# Shaping a helical minibinder against an Alistipes helicase domain

The starting design was a 92-residue helical minibinder set against a helicase ATP-binding domain-containing protein from Alistipes. All structures and effects on binding described here came from computer prediction, and none was measured.

Target sequence: MTEIPVNCLFNKKKTGCGATELAIRNSIPTLIAMPYVALVKNKTVCRTDDIEVLGVYEDITEGDITQFARTHSPLKIATTYDSLPRVVSALQSIGIDPYKELFLLVDEWHVLFNSYSFRHNAIKNLLAEAAKFDKATYMTATPIEREYMLEELRHLPTCEID

Starting binder: SELAELFIEFLRLHEQRSKKKKKGSDEKEIVRVGFELFRAYDRIKKLAAEQGANDVFRRFERLEERHAAKPGDFLDGDPEFTAEVLRLAEEV

Target residues mentioned below are all numbered above 100, and binder residues below 100. The binder's second helix supplied most of the interface, laying Val31, Phe35 and Phe38 across a largely nonpolar patch that included the target's Phe113, Ile144 and Leu150. Glu27, Arg32 and Asp42 made polar contacts around it. The first helix reached the target's backbone at Phe113 and Asn114, and the third hydrogen-bonded to Asn121.

## Round 1: Phe35Ile

Phe35, midway along the second helix, rested against the target's Trp109, Phe113, Ile144, Tyr148, Met149 and Leu150. With isoleucine there, the design was predicted to bind better and became the running best.

Ile35 touched only Phe113, Ile144 and Leu150. A compact, branched side chain may have fitted among these nonpolar groups more comfortably than the ring, despite reaching less of the target.

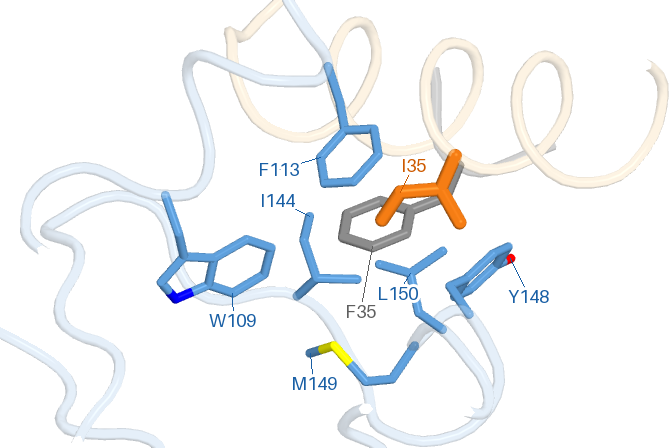
Phe35Ile, with the old side chain in gray, the new one in orange and target residues, including Phe113, Ile144 and Leu150, in blue. In every panel, a dashed line is a polar contact in that particular model; the text counts only contacts that most of the models share.

## Round 2: Arg17Trp + Glu61Asn

Arg17, on the first helix, hydrogen-bonded to the backbone of the target's Phe113, and Glu61, on the third, to Asn121. The pair of mutations made binding more likely, by the model, and both were carried forward.

The new residues preserved those bonds. Trp17 also lay against Ser117 and Phe118, and the binder's Leu37 met Phe118 too. Covering that aromatic ring plausibly helped, although neither mutation was tested alone.

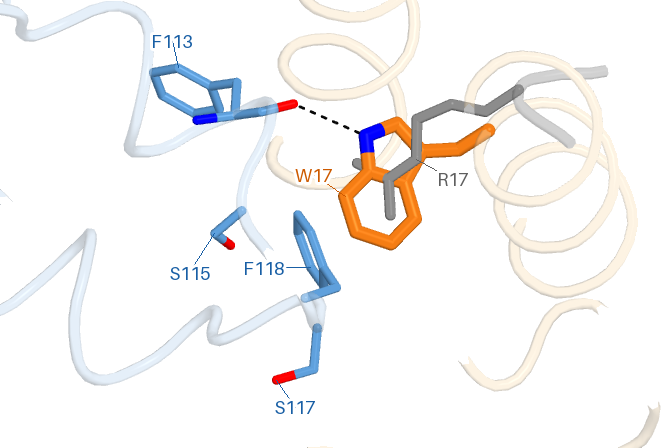
Arg17Trp beside the target's Phe113, Ser115, Ser117 and Phe118.

## Round 3: Phe38Trp

Phe38, on the second helix, sat among the target's Phe113, Phe118, His120, Ile123, Lys124 and Leu150. The tryptophan variant was predicted to bind far worse and was set aside.

Trp38 reached Leu127 but left Phe118, while the binder's Asp42 lost its hydrogen bond to His120 and its salt bridge to Lys124. The double ring was probably too bulky to fit without disturbing its neighbors.

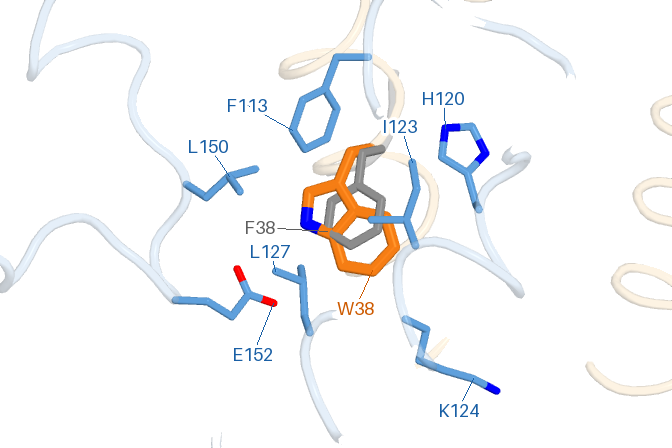
Phe38Trp among the target's Phe113, His120, Ile123, Lys124 and Leu127.

## Round 4: Phe38Tyr

The same Phe38, in its pocket between the target's Phe113, Ile123 and Lys124, was next given a hydroxyl group. Predicted binding improved, and this design took over as the running best.

Tyr38 retained most of the earlier packing, though not with Leu150, and added hydrogen bonds to Lys124 and Glu152. The pocket seemed to suit a single ring whose polar tip could engage its charged rim.

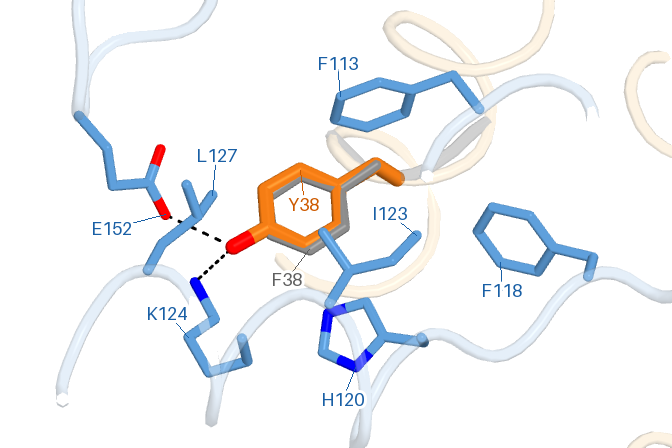
Phe38Tyr with the target's Phe113, Phe118, His120, Lys124 and Glu152.

## Round 5: Tyr41His

Tyr41, a helical turn further on, leaned on the target's His120. Histidine left the design much less likely to bind, by the model, so tyrosine stayed.

His41 still touched His120, but the binder's Tyr38 lost Phe118 and Val31 lost Phe113. The larger ring may have supported the surrounding packing, though its own contacts did not explain so large a drop.

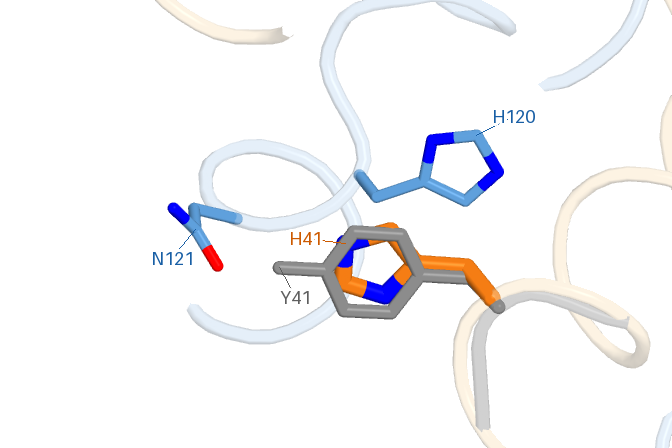
Tyr41His near the target's His120 and Asn121.

## Round 6: Phe10Gly + Glu65Gln

Phe10, on the first helix, had no lasting contact with the target, whereas Glu65, on the third, hydrogen-bonded to Asn121. The double mutant was predicted to bind worse, and neither change was kept.

Gln65 only grazed Asn121, and the bond from the binder's Tyr38 to Lys124 disappeared. Glycine could also have loosened the first helix, so the cost could not be assigned to either mutation.

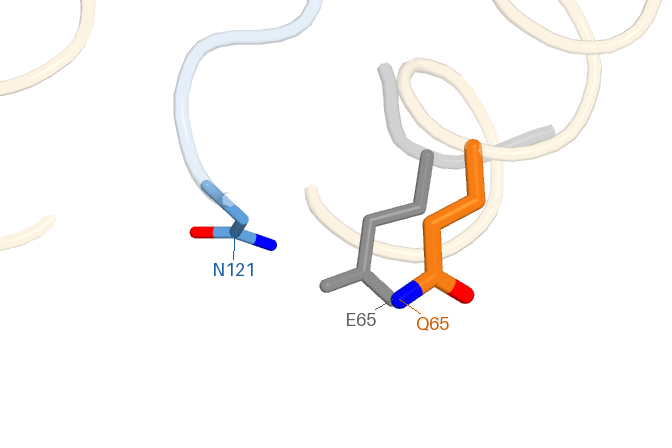
Glu65Gln next to the target's Asn121.

## Round 7: Asp42Asn

Asp42, on the second helix, held a hydrogen bond to the target's His120 and a salt bridge to Lys124, but lay near the like-charged Glu152. By the model, the neutral amide made binding far less likely. The running best stood.

Asn42 lost both bonds and merely brushed Glu152, and Tyr38 also lost its bond to Lys124. The charge apparently gained more from its partners than it paid in repulsion.

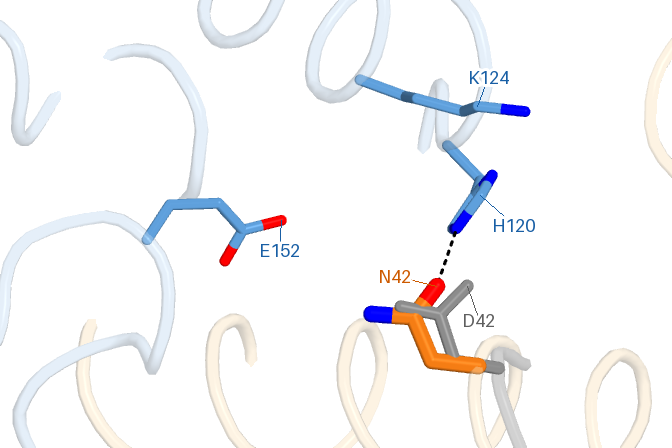
Asp42Asn with the target's His120, Lys124 and Glu152.

## Round 8: Lys45Glu

Lys45, further along that helix, made no persistent contact with the target. Reversing its charge gave a design predicted to bind much worse, which was dropped.

Glu45 did form a salt bridge with Lys124, but the binder's Tyr38 lost its bond to that lysine and its contact with Phe118. The new acid may have drawn Lys124 out of a more useful arrangement.

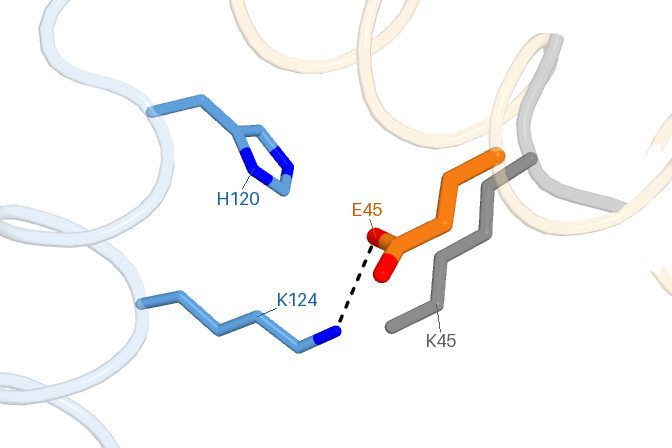
Lys45Glu near the target's His120 and Lys124.

## Round 9: Glu64Ile

Glu64, on the third helix, hydrogen-bonded to the backbone of the target's His120. The isoleucine version was far less likely to bind, by the model, and went no further.

Ile64 settled against Phe118 but could not supply that bond. Nonpolar contact was probably poor compensation for leaving a backbone group without its partner.

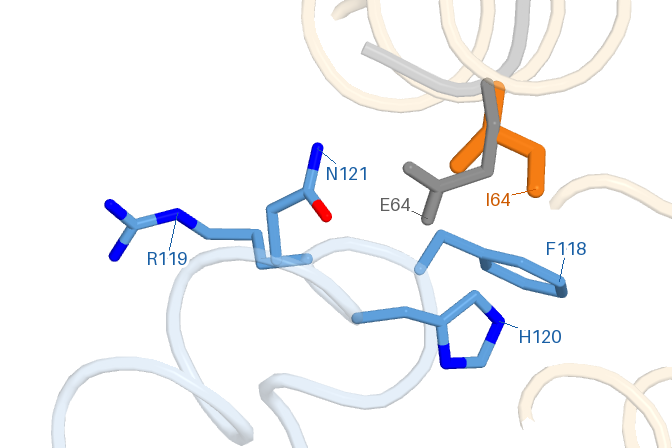
Glu64Ile beside the target's Phe118, Arg119, His120 and Asn121.

## Round 10: Ile30Ala

Ile30, early in the second helix, rested on the target's Asn114. Shortening it to alanine weakened predicted binding, and isoleucine was retained.

Ala30 scarcely reached Phe113 and Asn114, while the binder's Val31 lost touch with Phe113. The longer side chain likely filled out this edge of the interface.

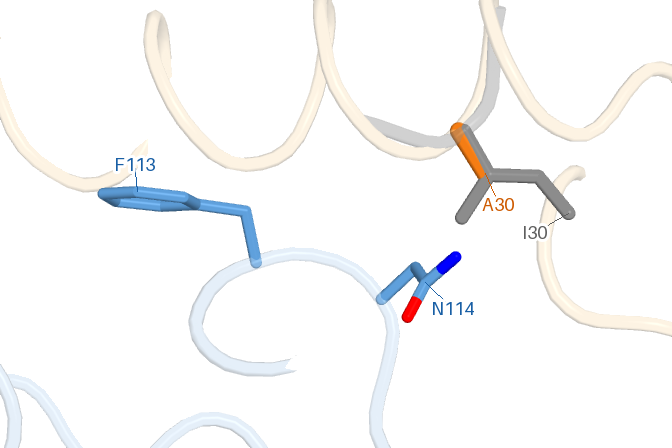
Ile30Ala by the target's Phe113 and Asn114.

## Round 11: Arg32Glu

Arg32, on the second helix, lay along the target's Ile144 and Tyr148 and formed a salt bridge with Glu145. With glutamate, the design was predicted to bind far worse, leaving the running best unchanged.

Glu32 kept the packing and bonded to the backbone of Glu145, but the salt bridge was gone. Placing an acid beside an acid probably accounted for the loss, although the binder's Trp17 also left Ser117 and Phe118.

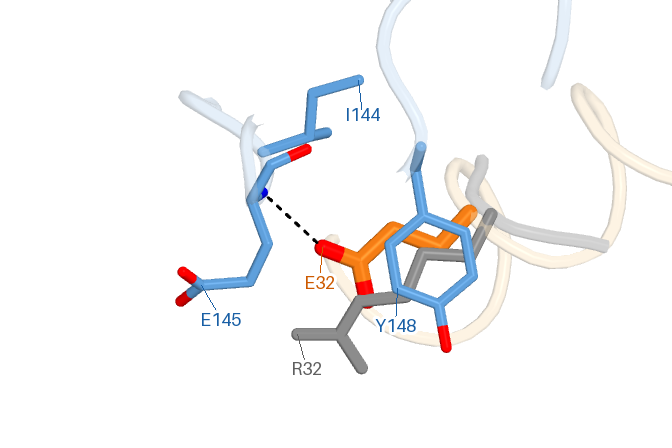
Arg32Glu against the target's Ile144, Glu145 and Tyr148.

## Round 12: Arg39Met

Arg39, on the second helix, hydrogen-bonded to the backbone of the target's Tyr148 and Met149, close to the like-charged Arg154. The methionine variant was predicted to bind about as well and was not adopted.

Met39 gave up those bonds and only skimmed Arg154. Relief from repulsion may have offset their loss, or they may have contributed little.

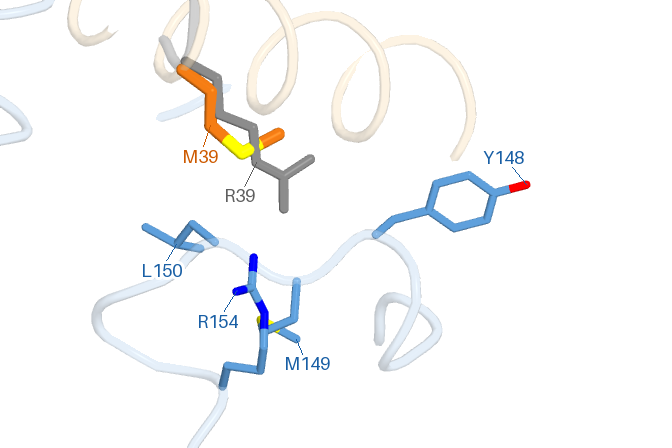
Arg39Met near the target's Tyr148, Met149 and Arg154.

## Round 13: Tyr38Arg

Tyr38 filled the pocket lined by the target's Phe113, Phe118 and Ile123 and bonded to Lys124 and Glu152. Arginine made the design much less likely to bind, by the model, and was discarded.

No reliable bound arrangement emerged, so new contacts could not be read. A flexible, positive side chain presumably suited a mostly nonpolar pocket beside Lys124 poorly.

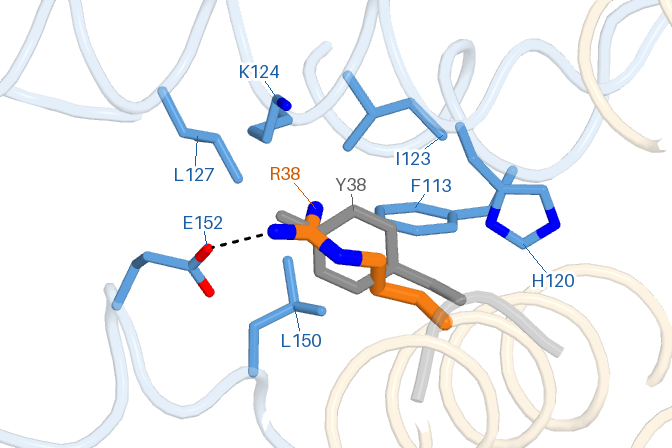
Tyr38Arg with the target's Phe113, Ile123, Lys124 and Glu152.

## Round 14: Val31Trp + Gly72His

Val31, on the second helix, nestled against the target's His110, Phe113 and Ile144, while Gly72, in a loop, lay at the fringe of Tyr116. Together the mutations were predicted to weaken binding greatly, and the running best remained.

Trp31 spread onto Trp109, Thr142 and Pro143, but the binder's Glu27 lost its bonds to Asn114 and Thr142. His72 remained peripheral. Crowding by tryptophan was a plausible cause, though it was never tested separately.

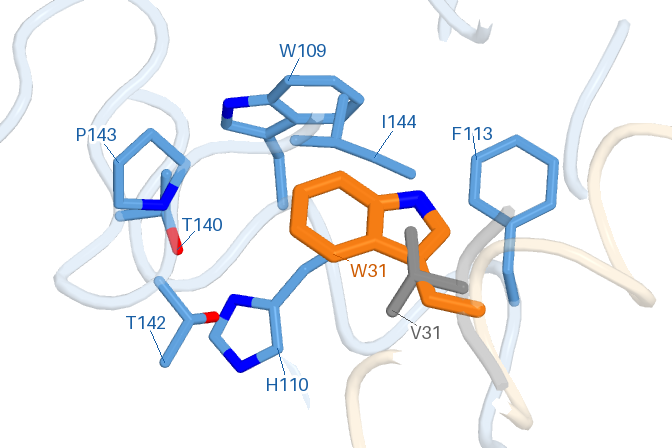
Val31Trp among the target's Trp109, His110, Phe113, Thr142 and Ile144.

## Round 15: Arg39Phe + Asp73Asn

Arg39 bonded to the target's backbone at Tyr148 and Met149, and the loop residue Asp73 lightly touched Tyr116. This variant was far less likely to bind, by the model, and was not kept.

The model could not place it with confidence. Since methionine had been tolerated at position 39, losing arginine's bonds seemed an insufficient explanation. The rigid ring, the loop mutation or both could have been responsible.

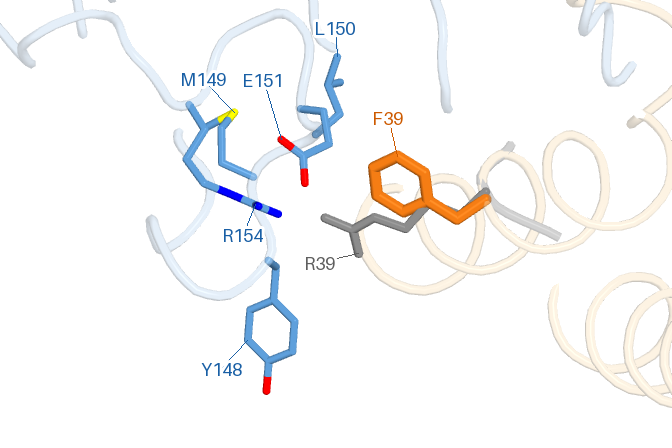
Arg39Phe laid onto the earlier design's pose, near the target's Tyr148, Met149 and Arg154.

## The final design

The best design overall came from round 4 and carried Arg17Trp + Phe35Ile + Phe38Tyr + Glu61Asn. It was predicted to bind far better than the start, with a confidently modelled interface.

Final binder: SELAELFIEFLRLHEQWSKKKKKGSDEKEIVRVGIELYRAYDRIKKLAAEQGANDVFRRFNRLEERHAAKPGDFLDGDPEFTAEVLRLAEEV

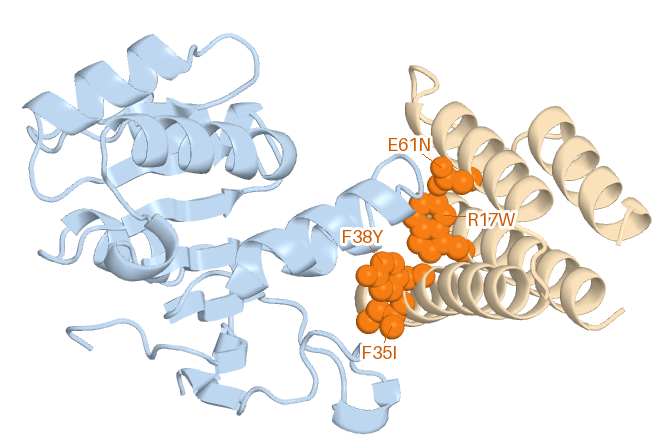
The whole final complex, with the target in pale blue, the binder in pale orange and the side chains that differ from the start as orange spheres.

## What the predictions favor

The predictions favored a second helix with closely fitted side chains: isoleucine at binder position 35 against the target's Phe113, Ile144 and Leu150, and tyrosine at 38, bonded to Lys124 and Glu152. Ile30 and Tyr41 were preferred to smaller replacements. Trp17 with Asn61 was favored as a pair, and Val31 was worth keeping on the evidence of a double mutant.

Around this core, the model favored a positive charge at 32 facing the target's Glu145, an acid at 42 for His120 and Lys124, and a hydrogen-bonding side chain at 64 for the His120 backbone. Position 39 accepted arginine or methionine. It disfavored tryptophan or arginine at 38, an acid at 32 and an extra acid at 45. A new contact was no guarantee of better predicted binding, especially when it came at the expense of the bonds around Lys124.